Designing an antibody Fv against an archaeal DUF3194 domain-containing protein

This site asks a binder to do two kinds of chemistry at once: cover a nonpolar helix face and the loop beside it, and accommodate the lysines and acidic residues around them. Burying those charges without partners is generally costly.

Target sequence: MDDLNLLLELSTLENVAEAWKIVGEWQFVIETNNGPRKVRIKVLMDENGRYMAYPDIYIDGYIPIHLYDSVEEAVKVTLALVIGNLMKKSNPVIKPYEDY

Starting Fv: VH: EVQLQESGPSLVKPSQTLSLTCSVTGDLVTLETWSWIRKFPGNKLEYMGYIDASGKTSYHPSLKSRISITRDTSKNQYYLQLNSVTTEDTATYYCASEEILVWGAGTTVTVSS VL: DIVLTQSPATLSVTPGDSVSLSCRASQSIRFFLHWYQQKSHESPRLLIKYANLLQSGIPSRFSGSGSGTDFTLSINSVETEDFGMYFCQQSLVLPETFGGGTKLEIK

In silico complex, binder last:
Amino acid sequence: MDDLNLLLELSTLENVAEAWKIVGEWQFVIETNNGPRKVRIKVLMDENGRYMAYPDIYIDGYIPIHLYDSVEEAVKVTLALVIGNLMKKSNPVIKPYEDY
Amino acid sequence: EVQLQESGPSLVKPSQTLSLTCSVTGDLVTLETWSWIRKFPGNKLEYMGYIDASGKTSYHPSLKSRISITRDTSKNQYYLQLNSVTTEDTATYYCASEEILVWGAGTTVTVSS
Amino acid sequence: DIVLTQSPATLSVTPGDSVSLSCRASQSIRFFLHWYQQKSHESPRLLIKYANLLQSGIPSRFSGSGSGTDFTLSINSVETEDFGMYFCQQSLVLPETFGGGTKLEIK
Repeated sequence: MDDLNLLLELSTLENVAEAWKIVGEWQFVIETNNGPRKVRIKVLMDENGRYMAYPDIYIDGYIPIHLYDSVEEAVKVTLALVIGNLMKKSNPVIKPYEDY
Repeated sequence: EVQLQESGPSLVKPSQTLSLTCSVTGDLVTLETWSWIRKFPGNKLEYMGYIDASGKTSYHPSLKSRISITRDTSKNQYYLQLNSVTTEDTATYYCASEEILVWGAGTTVTVSS
Repeated sequence: DIVLTQSPATLSVTPGDSVSLSCRASQSIRFFLHWYQQKSHESPRLLIKYANLLQSGIPSRFSGSGSGTDFTLSINSVETEDFGMYFCQQSLVLPETFGGGTKLEIK
């Protein structure tokens, strides 16, 4: 039984509202206008083989959470969106994403 | 499937304000960063600015004194205002998603007497 | 402002030829470079994002490479629907900027 088939089985159990498998976590130190900042990015897989990725922070109330077709795309695009928001804003308000 | 559609006048007189609307479907205007881009005669492209998910804006330095980007979350739309236009503002105007890089069809605006 | 220089300005080819389009940045933009195709009277169509990520629905004959300042869009075996304008965009540094474009035309 591969991971996708197991996830599908578990996601259909009564009282399981949602299920994902954590398939990766990356940690980066990003040089920003306000010094270096550690950011983690988690990648989850759903029962359809699609990937959701999100960072551990909000930036001015924004968090780039999207679905992707591959782990590579998920991590690269999410990192790019985080870097872009940190670099393009002169004084962003950064808060931890508590549901990370 | 995110789709963007520009609307507004095709002709504006010099010194007037150009006002354009971008209607967004397939995503919420509060969830991403949205931009305006224009393409001049001769195919030169200029990034005009954006409004982010929190409602903060950033504008091209050459436009900063006359540009405003706003949004209406109840209509899922965002807007461009460009004051005191001249013939040099004649262009095709596009709205775009900054993050997924999807563009609208564009609307051509001519500034002339 | 970061200047993106595209070359050549015009590229005349016959269907079946393989081609490479260049985009060079005046300073490093890391991998924050995107490639678009625009045909007459159409919206820009995203081909490649972040240097090398091919977009869903774009034929596999398109590919992107490069990082830093030098970027290439490659089309393996050009088809008749590929003729049109191609331009690059950088999204690392404000103001975001665009290349002047390469026109791909039939010989």

All structures and outcomes here are computed predictions, and none has been tested experimentally. Binder residues are marked HC (heavy chain) or LC (light chain), and unmarked residues belong to the target. Numbering runs sequentially along each chain. Each mutant is made from the working design, meaning the best one so far.

1. HC p.Tyr50Asn + HC p.Asp52Gln. The tyrosine grazes Lys88 and Lys89, while the aspartate forms a salt bridge to Lys89 near the like-charged Asp60. Computed binding goes down sharply. No reliable pose emerges, perhaps because neutral glutamine cannot replace the salt bridge, though the missing ring may also matter.

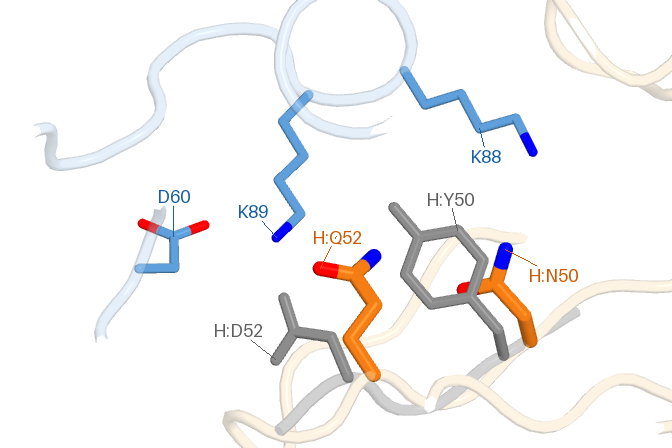
HC p.Tyr50Asn + HC p.Asp52Gln near Asp60, Lys88 and Lys89, with old side chains gray, new ones orange and target residues blue. Throughout, dashed lines are the polar contacts of just the one model drawn; some don't hold up in repeat predictions, and the text doesn't count them.

2. HC p.Leu31Gly + LC p.Phe31His. The leucine only brushes Tyr62, and the phenylalanine rests against Lys76 and Ala80. This mutant comes out far behind in the prediction and cannot be placed with confidence. Histidine may be too polar for that helix face, or glycine may loosen its loop.

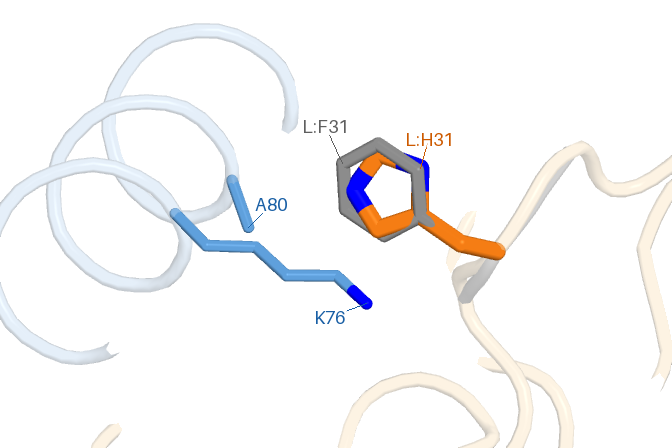
LC p.Phe31His beside Lys76 and Ala80.

3. HC p.Ser54Lys + HC p.Glu99Met. The serine hydrogen-bonds to the backbone of Asp60, and the glutamate lies against Tyr62 and Leu81. The pair is predicted to be very harmful. The pose is uncertain, but a long lysine plausibly cannot reproduce serine's close backbone contact.

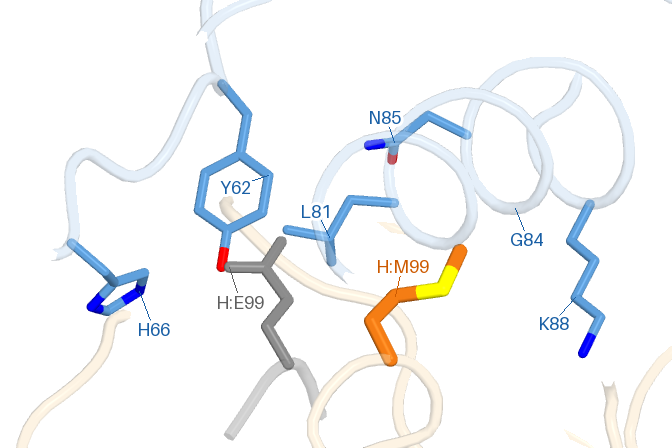
HC p.Glu99Met among Tyr62, His66, Leu81 and Lys88.

4. HC p.Asp52Ser + LC p.Phe31Tyr. The aspartate pairs with Lys89, and the phenylalanine covers Lys76 and Ala80. The result is a much poorer predicted binder, with no dependable pose. Either removing the acid or bringing a hydroxyl to a nonpolar contact could be responsible.

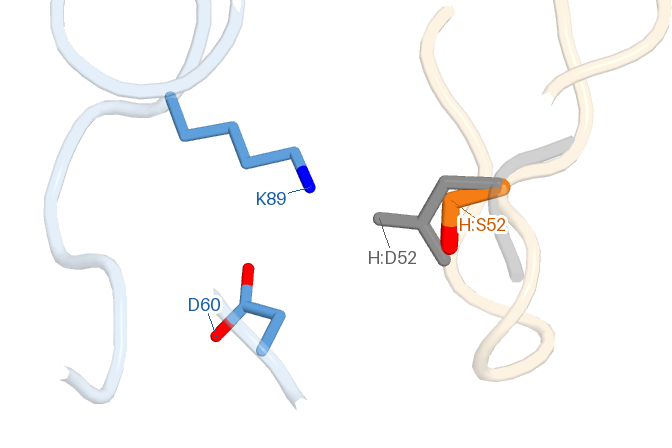
HC p.Asp52Ser near Asp60 and Lys89.

5. HC p.Asp52Glu + HC p.Lys56Arg. The old residues form salt bridges to Lys89 and Asp60, respectively. Computed binding goes up, and this becomes the working design. Both bridges survive, although each new side chain also sits near a like charge, and HC Glu99 gains a hydrogen bond to His66. Keeping the charges while altering their reach may improve the fit.

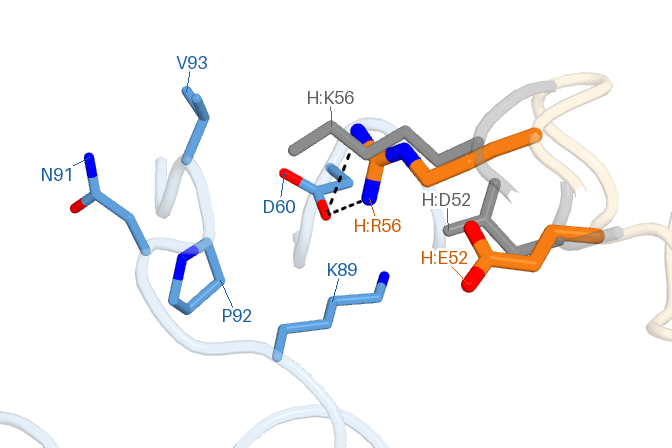
HC p.Asp52Glu + HC p.Lys56Arg near Asp60, Lys89 and Val93.

6. HC p.Leu31Asn + HC p.Glu52Asp. The leucine makes marginal contact with Tyr62, and the glutamate pairs with Lys89. The mutant comes out ahead in the prediction, so both changes are kept alongside HC Arg56. HC Asn31 makes a backbone hydrogen bond to Tyr62, and the restored aspartate retains the salt bridge. The new bond may explain the gain, but the two changes are not separated.

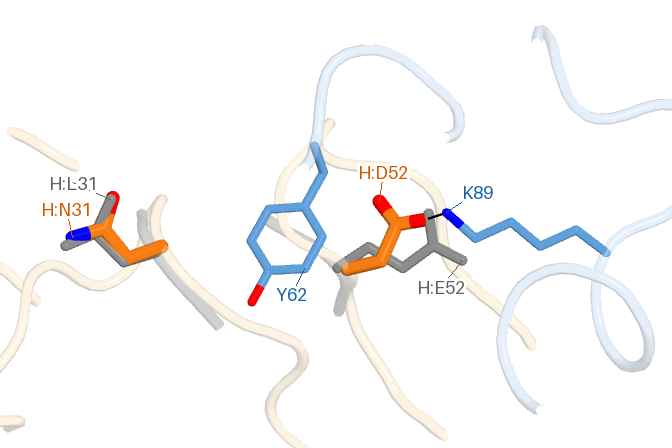
HC p.Leu31Asn + HC p.Glu52Asp with Tyr62 and Lys89.

7. LC p.Tyr50Leu + LC p.Val93Thr. The tyrosine covers Val77 and Ala80 and hydrogen-bonds to Lys76 through its backbone, while the valine has no consistent target contact. Predicted binding falls steeply. Leucine keeps the local contacts, but packing is lost between HC Ile100 and His66, LC Phe31 and Ala80, and LC Lys49 and Glu73. The ring may help seat the whole Fv.

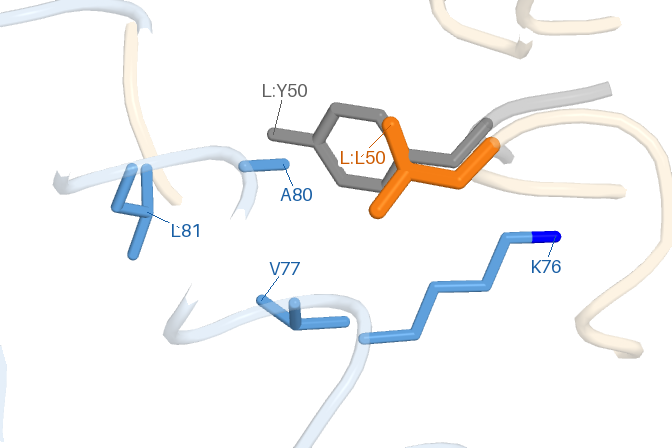
LC p.Tyr50Leu beside Lys76, Val77, Ala80 and Leu81.

8. HC p.Ile100Thr + LC p.Phe31Leu. The isoleucine leans on His66, and the phenylalanine on Lys76 and Ala80. Together the changes are predicted to be strongly harmful. No trustworthy complex results, possibly because both shrink a nonpolar contact surface.

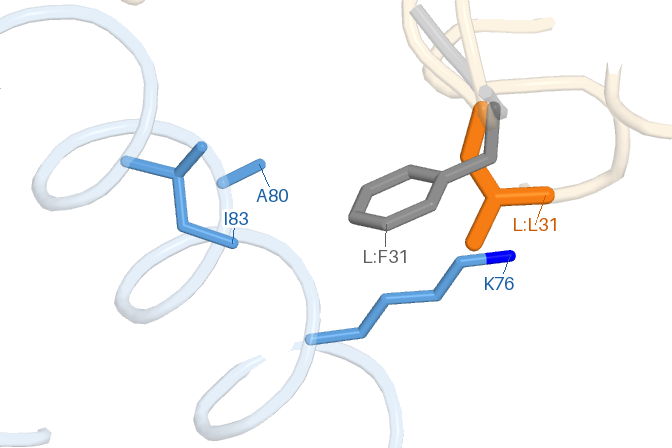
LC p.Phe31Leu near Lys76, Ala80 and Ile83.

9. HC p.Asn31Thr + LC p.Leu53Val. The asparagine has its backbone bond to Tyr62, and the leucine touches Lys76. This is a far poorer predicted binder, and its placement is unresolved. Both replacements branch close to the backbone, which could disturb the loops.

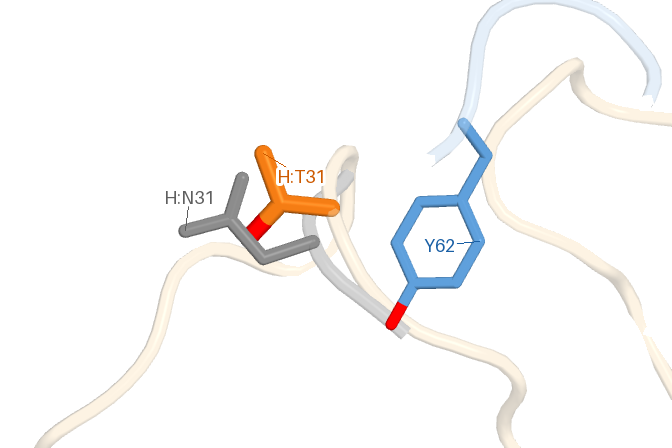
HC p.Asn31Thr beside Tyr62.

10. HC p.Ala53Ser + LC p.Val93Thr. The alanine sits against Tyr62, and the valine makes no lasting contact. The pair is predicted to be helpful and enters the working design. HC Ser53 hydrogen-bonds to the backbones of Gly61 and Tyr62, adds a backbone-to-backbone bond with Gly61, and nestles against Gly61 and Ile63. LC Thr93 still has no steady partner, so serine is the likelier contributor, though it is not tested alone.

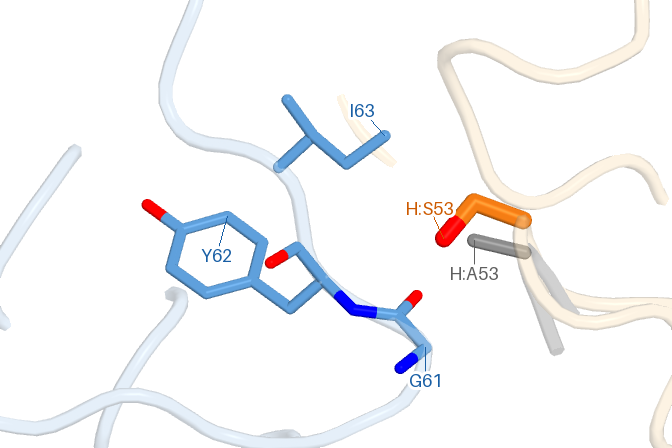
HC p.Ala53Ser with Gly61, Tyr62 and Ile63.

11. HC p.Ser53Gly + LC p.Leu94Tyr. The serine engages the loop from Gly61 to Ile63, and the leucine lies along Lys88. The prediction puts this mutant far behind. Glycine keeps only the backbone-to-backbone bond, tyrosine finds no stable contact, and HC Glu99 stops packing against His66. Losses at both sites probably contribute.

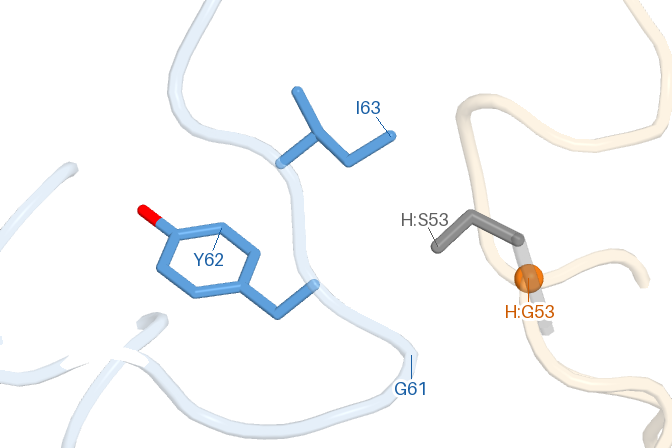
HC p.Ser53Gly with Gly61, Tyr62 and Ile63.

12. LC p.Arg30Asn + LC p.Leu53Phe. The arginine skims Glu31, Ile83 and Met87, and the leucine contacts Lys76. Computed binding drops a long way. Asparagine has no regular contact, while phenylalanine reaches Glu72, Glu73 and Lys76. Across the interface, HC Glu99 gains a hydrogen bond to Tyr62, but HC Glu32 loses its packing on His66, and HC Asp52 and HC Ser53 lose contacts with Gly61. The larger ring may shift the Fv at the heavy chain's expense.

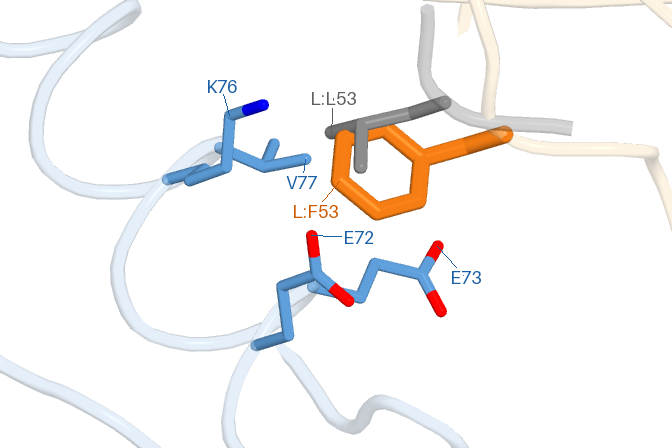
LC p.Leu53Phe near Glu72, Glu73, Lys76 and Val77.

13. LC p.Ser91Arg + LC p.Leu94Ile. Both old residues meet Lys88, serine through a backbone hydrogen bond and leucine through packing. The changes are predicted to do considerable harm. Isoleucine preserves the packing, but arginine loses the bond and puts positive charge beside Lys88, making repulsion a likely cause.

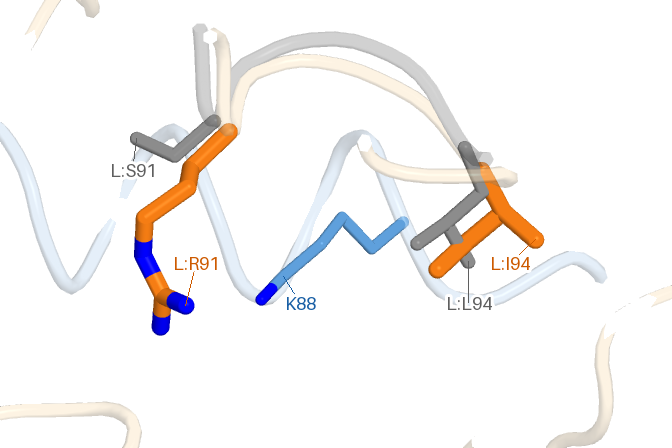
LC p.Ser91Arg + LC p.Leu94Ile around Lys88.

14. LC p.Phe32Ser + LC p.Ser56His. The phenylalanine rests on Ala80 and Ile83, and the serine just reaches Asp69. Computed binding is about level, and the working design stays as it is. LC Ser32 loses the helix contacts, LC His56 remains marginal, and LC Phe31 picks up Leu79, which may compensate.

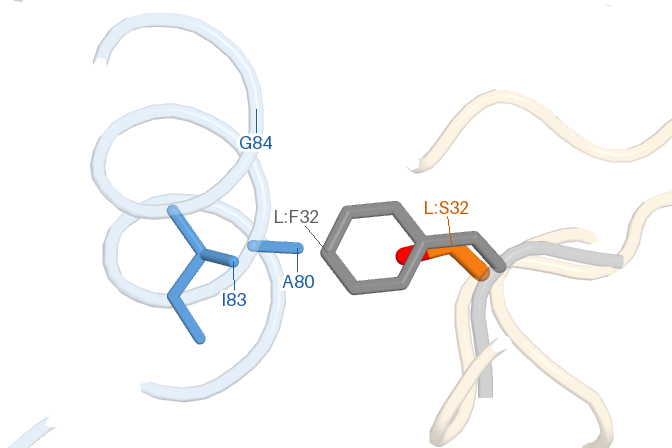
LC p.Phe32Ser near Ala80, Ile83 and Gly84.

15. HC p.Asn31Phe + LC p.Asn52Tyr. The HC asparagine now lies against Ile65, and the LC asparagine hydrogen-bonds to Lys76. A much poorer predicted binder results, without a convincing pose. Aromatic rings may be too bulky for one or both positions.

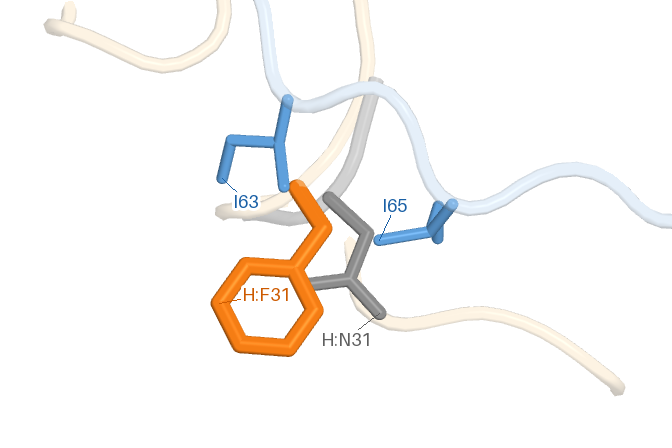
HC p.Asn31Phe beside Ile63 and Ile65.

16. HC p.Glu99Ile + LC p.Tyr50Lys. The glutamate contacts Tyr62, His66 and Leu81 and hydrogen-bonds to His66, while the tyrosine meets Lys76, Val77 and Ala80. In the prediction, the mutant trails badly. Its contacts cannot be read reliably, but isoleucine cannot make a side-chain hydrogen bond, and lysine may repel Lys76.

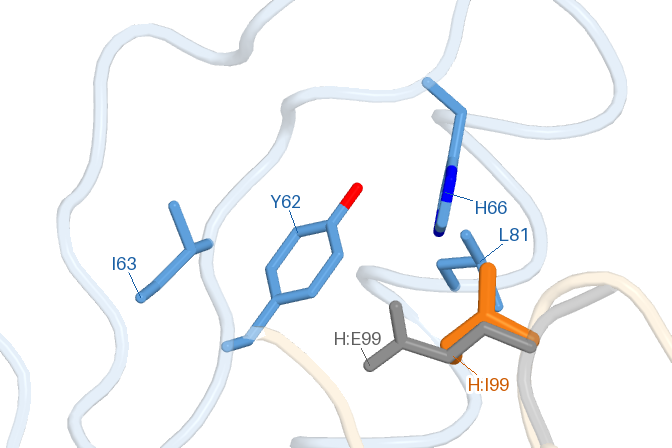
HC p.Glu99Ile among Tyr62, Ile63, His66 and Leu81.

17. HC p.Ser54Lys + LC p.Phe31Tyr. The serine now hydrogen-bonds to Asp60 and the Gly61 backbone, and the phenylalanine covers Lys76 and Ala80. Computed binding goes down heavily, leaving no clear pose. Each change has appeared in another unfavorable pair, so either lost hydrogen bonds or a poorly accommodated hydroxyl could be the cause.

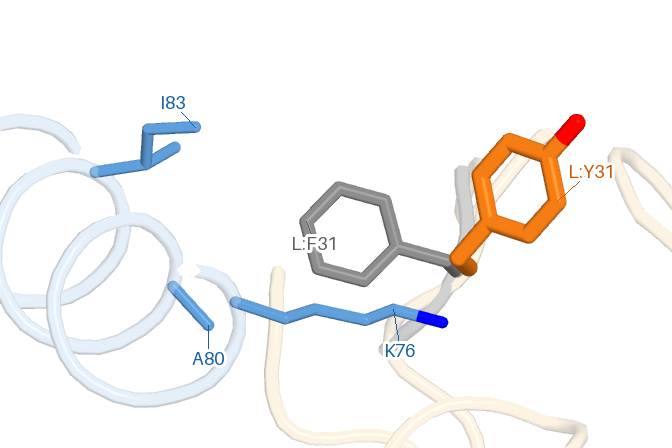
LC p.Phe31Tyr near Lys76, Ala80 and Ile83.

The best design is mutant 10, a far better predicted binder than the start, with a confidently modelled interface. It carries HC p.Leu31Asn + HC p.Ala53Ser + HC p.Lys56Arg + LC p.Val93Thr.

Final Fv: VH: EVQLQESGPSLVKPSQTLSLTCSVTGDLVTNETWSWIRKFPGNKLEYMGYIDSSGRTSYHPSLKSRISITRDTSKNQYYLQLNSVTTEDTATYYCASEEILVWGAGTTVTVSS VL: DIVLTQSPATLSVTPGDSVSLSCRASQSIRFFLHWYQQKSHESPRLLIKYANLLQSGIPSRFSGSGSGTDFTLSINSVETEDFGMYFCQQSLTLPETFGGGTKLEIK

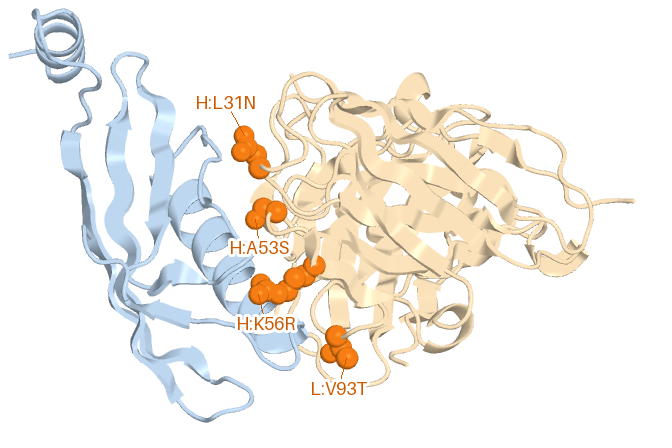
The final complex, with the target pale blue, the binder pale orange and side chains that differ from the start as orange spheres.

Because every mutant carries two changes, preferences at single positions are inferences. Along the target's loop, the predictions favor compact polar residues: HC Ser53 and HC Ser54 bonding to the backbone around Gly61, and HC Asn31 beside Ile65. HC Glu99 supplies a hydrogen bond to His66, and HC Ile100 adds nonpolar packing there.

They also favor opposite charges at the main charged residues: an acid at HC 52 for Lys89, HC Arg56 for Asp60, HC Glu98 and LC Glu96 for Lys88, and LC Lys49 for Glu73. On the helix, they favor aromatic LC Phe31 and LC Tyr50, with LC Asn52 and LC Leu53 at Lys76, while LC Phe32 appears replaceable.

The predictions argue against neutralizing HC 52, placing positive charge beside Lys88 or Lys76, replacing LC Phe31 even with tyrosine, and putting bulky side chains where small polar ones fit. Extra contacts at one position need not raise predicted binding when others are lost across the interface.